# Editing an antibody Fv against translation initiation factor IF-3

An aspartate on a strand lies among the loops and helices that form the rest of this site. It belongs to translation initiation factor IF-3 from the Parcubacteria group, and the sequence used here may cover just one domain. The binder was an antibody Fv. Every complex was a predicted structure, and every effect on binding was inferred from its computed interface, not measured.

Target: MATERVRINREITARELRVVGAQAENLGVLSFDEAFKKAQELNLDLIEISPNALPPVAKIMDYGKFEYERSKKESAARSKAKVSETKERRAVPQRSL

Starting Fv: VH: EVQLQESGPSLVKPSQTLSLTCSVTGDSITRGRWSWIRKFPGNKLEYMGYINTDDQTYYHPSLKSRISITRDTSKNQHYLQLSSVTTEDTATYYCANQRNFYWGEGTLVTVSA VL: DIVLTQSPATLSVTPGDSVSLSCRASQSVSDDLHWYQQKSHESPRLLIKYADGLESGIPSRFSGSGSGTDFTLSINSVETEDFGMYFCQQYTPASTTFGGGTKLEIK

Residues are numbered sequentially along each chain, not by an antibody scheme. Binder residues are marked heavy or light.

At the start, the heavy chain met the target's R5–E11 loop and the region around N43 and D45, while the light chain lay against the helix bearing target K65 and Y68. Each trial was made on, and compared with, the parent sequence, meaning the best design up to that point.

## Trial 1: heavy R33→T

Heavy R33→T, in CDR-H1, decreased predicted affinity. The arginine had donated a hydrogen bond to the backbone of target N43. Threonine, probably too short to span that gap, made no lasting contact.

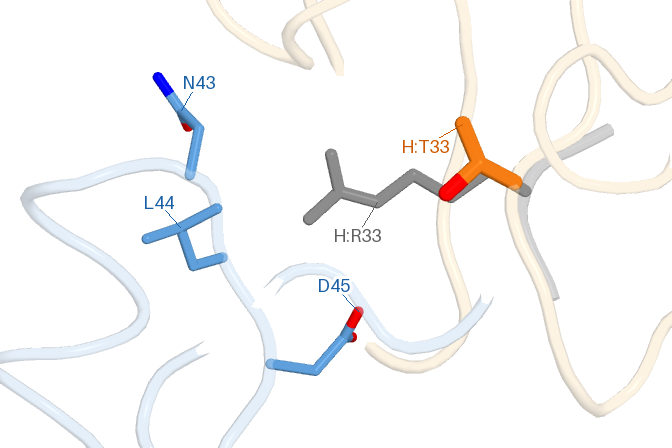
Heavy R33→T near target N43, L44 and D45, with the old side chain gray, the new one orange and target residues blue. In every panel, a dashed line is a polar contact in that particular model; the discussion ignores those that don't recur across predictions.

## Trial 2: light Y50→W/P93→L

Predicted affinity fell with light Y50→W/P93→L. In CDR-L2, tryptophan still rested against target K65 and Y68 but lost the tyrosine's hydrogen bond to the K65 backbone. In CDR-L3, proline had nestled against target N43 and L44, whereas leucine only grazed L42. The binder also shifted on the target, and neither change could be blamed alone.

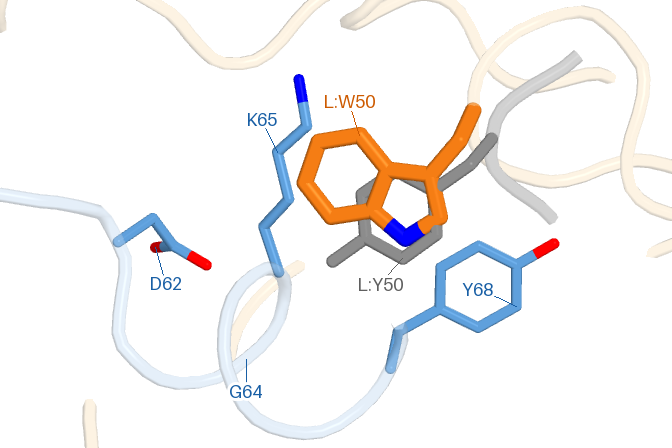
Light Y50→W beside target D62, G64, K65 and Y68.

## Trial 3: heavy R33→Y

With heavy R33→Y, predicted affinity decreased. Tyrosine hydrogen-bonded to target D45 but gave up the bond to the N43 backbone. Since threonine had also fallen short, this position seemed to need arginine's flexible reach, and perhaps its positive charge near the target's aspartates.

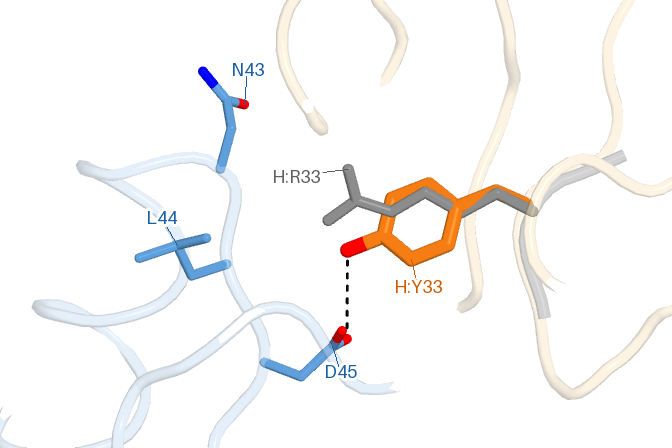
Heavy R33→Y with target N43, L44 and D45.

## Trial 4: heavy R99→T / light Y50→F

Heavy R99→T / light Y50→F left predicted affinity about level, and the parent sequence stayed. In CDR-H3, the arginine's salt bridges to target D45 and D62 gave way to threonine's faint contact with Y63 and G64. Phenylalanine kept the packing against target K65 and Y68 without the backbone hydrogen bond. Light D52 gained a salt bridge to target K72, which may have offset the losses.

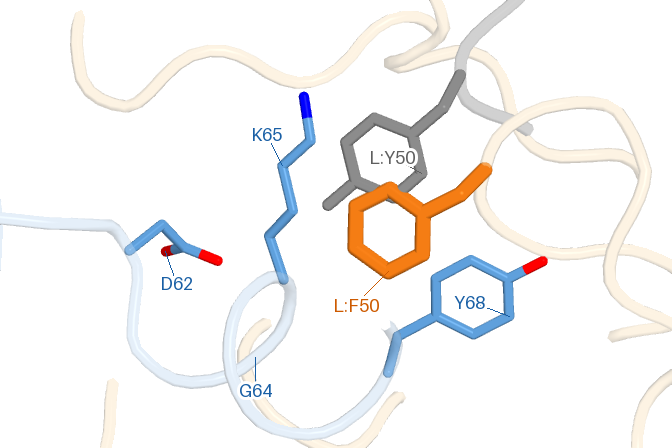
Light Y50→F with target D62, G64, K65 and Y68.

## Trial 5: heavy R99→Y

Heavy R99→Y increased predicted affinity and was carried forward. In place of the salt bridges to target D45 and D62, tyrosine hydrogen-bonded to D45 and laid its ring against D45, Y63 and G64. Glycine has no side chain, so a flat ring can approach it closely. Packing combined with a polar bond apparently suited this spot better than charge pairing.

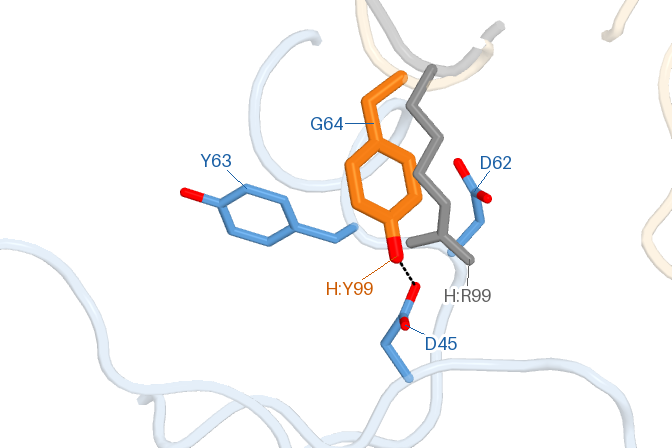
Heavy R99→Y among target D45, D62, Y63 and G64.

## Trial 6: heavy Y58→N / light T96→S

Predicted affinity rose with heavy Y58→N / light T96→S, and both changes entered the parent sequence. Neither old residue had touched the target steadily. The new CDR-H2 asparagine just brushed target N43, and the CDR-L3 serine stayed out of contact. Heavy D27 gained a salt bridge to target R5, suggesting an indirect effect that could not be assigned to either change.

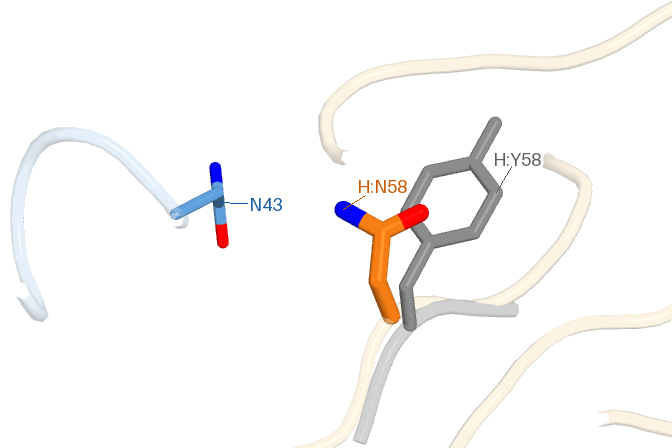
Heavy Y58→N near target N43.

## Trial 7: light A94→K

Light A94→K made little difference to predicted affinity and was not kept. The CDR-L3 alanine had only skimmed target N43, and lysine found no stable partner, so there was probably little to lose at this edge.

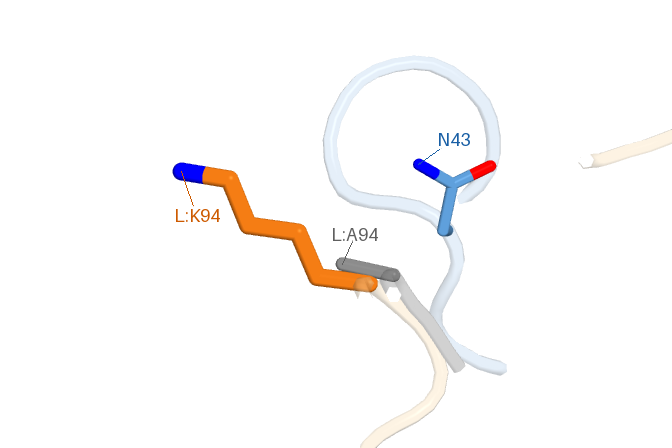
Light A94→K near target N43.

## Trial 8: light D31→G

After light D31→G, predicted affinity held roughly steady, and the aspartate was retained. Glycine removed a CDR-L1 salt bridge to target K65 and offered nothing in return. An exposed ion pair often contributes little, because water solvates both charges well, and that may have applied here.

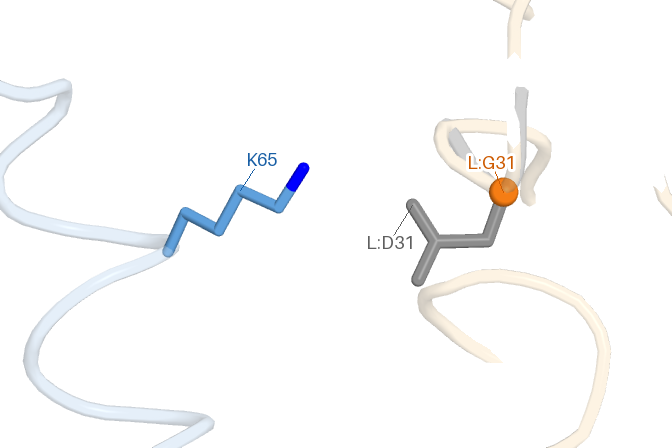
Light D31→G beside target K65.

## Trial 9: heavy R31→Y

Heavy R31→Y lowered predicted affinity. This CDR-H1 arginine had lain along target R5 and I8, hydrogen-bonded to Y63 and the V6 backbone, and formed a salt bridge with E11. Tyrosine merely leaned against E11. The arginine's network evidently outweighed any repulsion from nearby target R5.

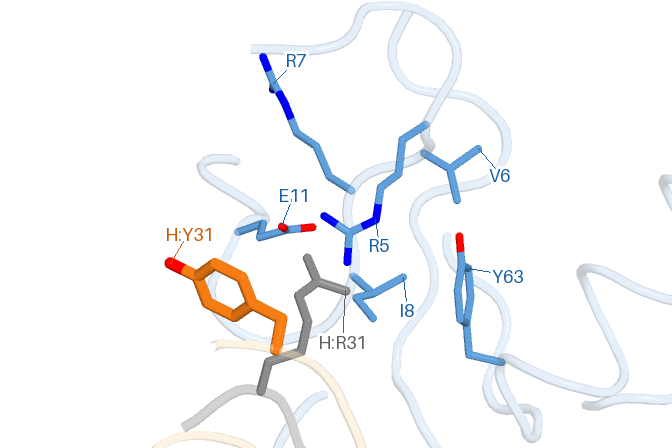
Heavy R31→Y with target R5, V6, R7, I8, E11 and Y63.

## Trial 10: heavy N52→M

Heavy N52→M raised predicted affinity and joined the parent sequence. The CDR-H2 asparagine had been in marginal contact with target D45, while methionine lightly touched N43, L44 and D45. Elsewhere, light D52 paired with target K72, and heavy D27 lost its bridge to target R5. The flexible side chain may have filled space better, but such weak contacts did not fully explain the gain.

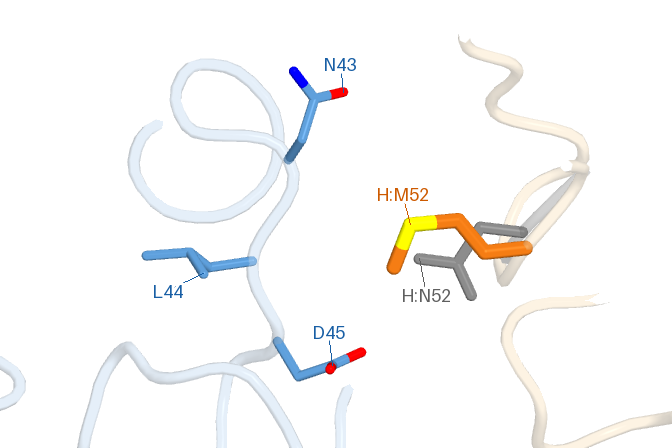
Heavy N52→M along target N43, L44 and D45.

## Trial 11: heavy Y99→D / light D32→L

Predicted affinity dropped sharply with heavy Y99→D / light D32→L. The new aspartate touched target Y63 but lost the tyrosine's hold on D45 and G64, and it brought negative charge toward an acidic patch. In CDR-L1, leucine replaced a salt bridge to target K65 with packing against D62 and K65. The binder shifted, and heavy R31 lost target I8 and Y63 while making new contacts with R5 and E11. Charge repulsion was a plausible cause, though neither change was tested alone.

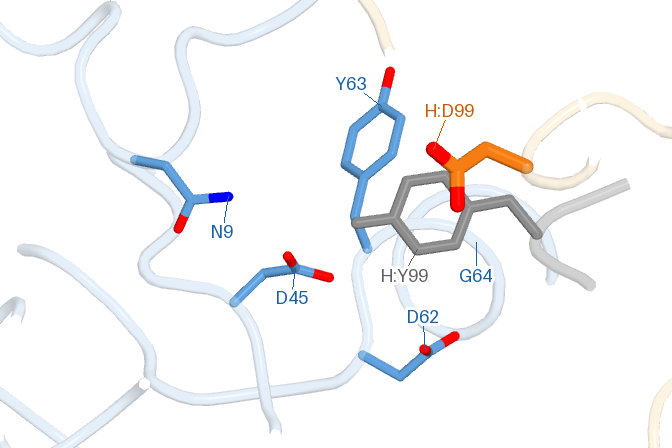
Heavy Y99→D with target N9, D45, D62, Y63 and G64.

## Trial 12: light D31→N

Light D31→N left predicted affinity essentially unchanged and was set aside. The salt bridge to target K65 became a hydrogen bond. As with glycine, the charge seemed dispensable, perhaps because neighboring light D32 also paired with K65 in the parent sequence.

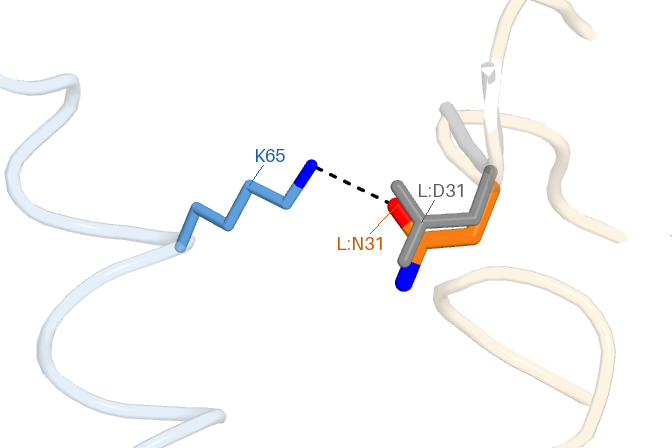
Light D31→N beside target K65.

## Trial 13: heavy D54→N / light Y50→F

The pair heavy D54→N / light Y50→F decreased predicted affinity. The CDR-H2 aspartate had packed against target R10 and F36, with a salt bridge to R10 and a hydrogen bond to Q40. Asparagine kept the F36 contact but only hydrogen-bonded to R10 and let go of Q40. Phenylalanine again lacked the bond to the target K65 backbone. Its presence in the neutral trial 4 hinted that the lost charge mattered more, without proving it.

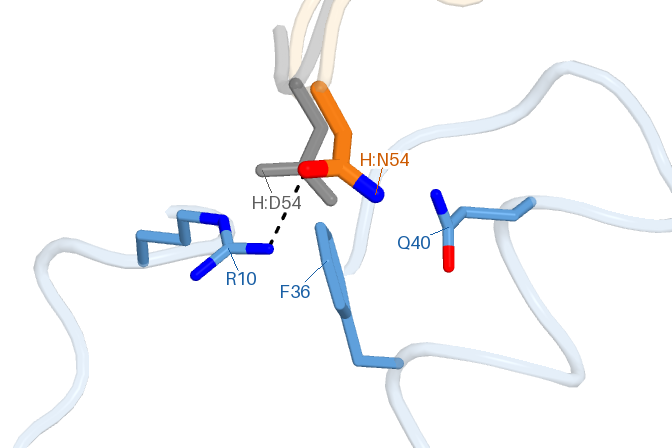
Heavy D54→N with target R10, F36 and Q40.

## Trial 14: light P93→N

Predicted affinity scarcely moved with light P93→N, so proline stayed. Asparagine kept the contact with target L44 but not N43. Salt bridges from heavy R33 to target D45 and from light D52 to target K72 also disappeared, and the contacts did not explain why these losses cost so little.

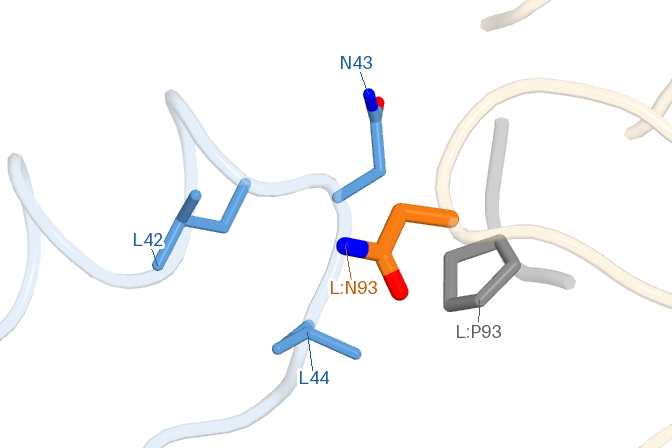
Light P93→N near target L42, N43 and L44.

## Trial 15: heavy Q56→R / light G53→D

Heavy Q56→R / light G53→D reduced predicted affinity. The CDR-H2 glutamine had hydrogen-bonded to target N43 and the Q40 backbone. Arginine still lay against Q40 but bonded to the backbones of A39 and L44 instead. In CDR-L2, aspartate turned a glancing contact with target Y68 into packing and a hydrogen bond. However, heavy T53 lost target F36, heavy D54 lost its Q40 bond, and heavy Y99 no longer packed against D45. The new bonds may have come at the expense of the surrounding fit.

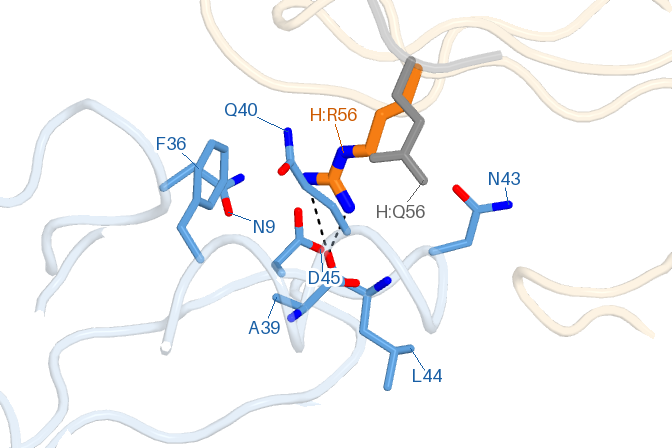
Heavy Q56→R with target N9, F36, A39, Q40, N43, L44 and D45.

## Trial 16: heavy Y50→S

A decrease in predicted affinity followed heavy Y50→S. This CDR-H2 tyrosine had hydrogen-bonded to target N43 in the starting design but only brushed it in the parent sequence, and serine made no steady contact. Heavy R33 rearranged, bonding to target N43 and the L44 backbone while losing D62, and heavy D54 released target Q40. The ring probably helped by holding its neighbors in place.

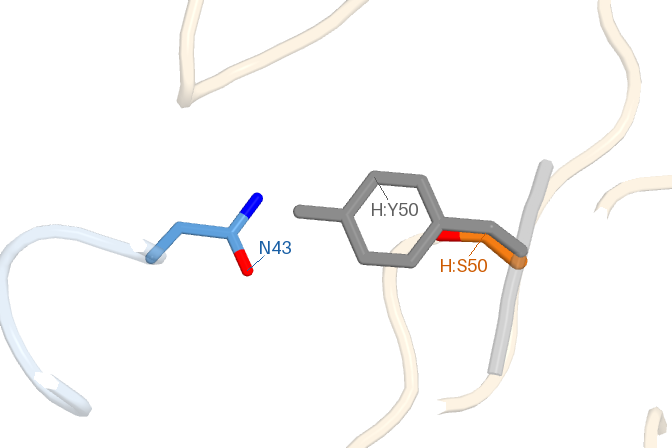
Heavy Y50→S near target N43.

## Trial 17: heavy R31→Y/M52→I

With heavy R31→Y/M52→I, predicted affinity went down. Tyrosine again reduced the arginine's network to packing against target E11. Isoleucine grazed target N9 and D45, where methionine had touched N43, L44 and D45. Heavy R33 also lost its bonds to target D62 and the N43 backbone. Heavy R31→Y had been unfavorable alone, so the isoleucine's own effect remained unclear.

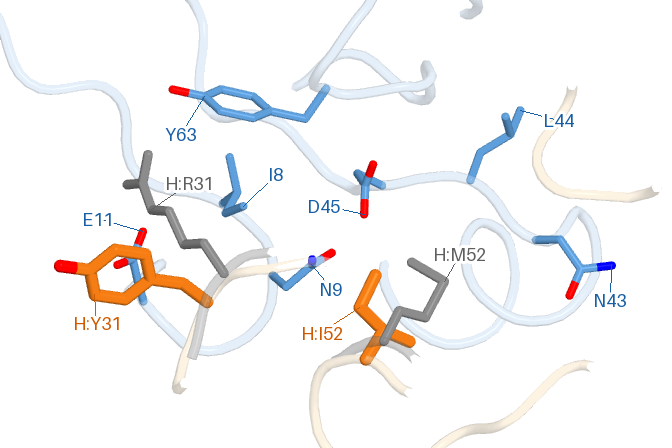
Heavy R31→Y/M52→I with target I8, N9, E11, N43, L44, D45 and Y63.

## Trial 18: heavy Y99→L / light Y50→D

Heavy Y99→L / light Y50→D brought a large decrease in predicted affinity. Leucine sat against target Y63, G64 and E67 but could not hydrogen-bond to D45. Aspartate kept only a trace of contact with target Y68, losing the packing and backbone bond at K65. Light D31 and D52 also lost their salt bridges to target K65 and K72. Both aromatic rings were removed together, so their separate contributions could not be resolved.

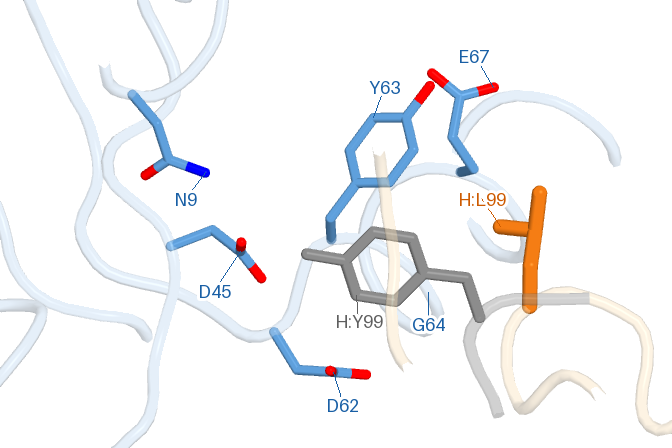
Heavy Y99→L with target N9, D45, D62, Y63, G64 and E67.

## The final design

The best design came from trial 10 and carried heavy N52→M/Y58→N/R99→Y and light T96→S. Its predicted affinity was far higher than that of the starting Fv, and its interface was modelled with confidence.

Final Fv: VH: EVQLQESGPSLVKPSQTLSLTCSVTGDSITRGRWSWIRKFPGNKLEYMGYIMTDDQTNYHPSLKSRISITRDTSKNQHYLQLSSVTTEDTATYYCANQYNFYWGEGTLVTVSA VL: DIVLTQSPATLSVTPGDSVSLSCRASQSVSDDLHWYQQKSHESPRLLIKYADGLESGIPSRFSGSGSGTDFTLSINSVETEDFGMYFCQQYTPASSTFGGGTKLEIK

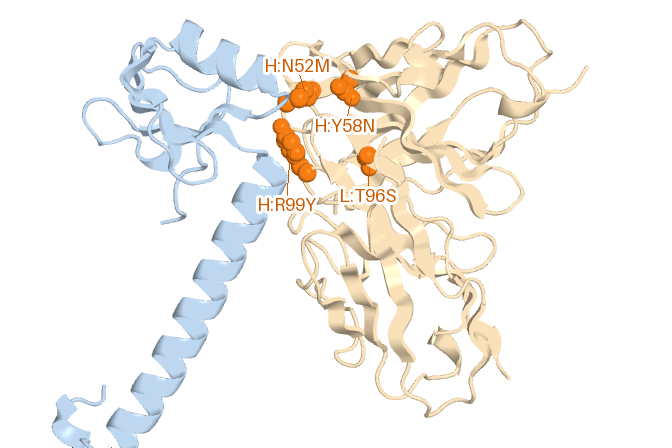
The whole final complex, with the target pale blue, the binder pale orange and side chains that differ from the start as orange spheres.

## What this target wants from a binder

The predictions favored a heavy chain anchored by R31, R33 and Y99. Arginine at heavy 31 tied the target's R5–E11 loop to Y63, and arginine at heavy 33 reached the target N43 backbone and, in the final model, D45 and D62. Tyrosine at heavy 99 supplied both a ring for target Y63 and G64 and a hydroxyl for D45.

In CDR-H2, they favored methionine over asparagine at heavy 52 and a supporting tyrosine at heavy 50. Evidence from paired changes also pointed to an acid at heavy 54 facing target R10, glutamine at heavy 56 beside target Q40 and N43, and tyrosine at light 50 against target K65 and Y68. Heavy N58 and light S96 were supported only together. Light 31, 93 and 94 tolerated the changes tried singly.

The models argued against replacing either CDR-H1 arginine or shrinking heavy Y50. They also cautioned against aspartate or leucine at heavy 99 and aspartate at light 50, each seen only in a paired change with a steep predicted loss.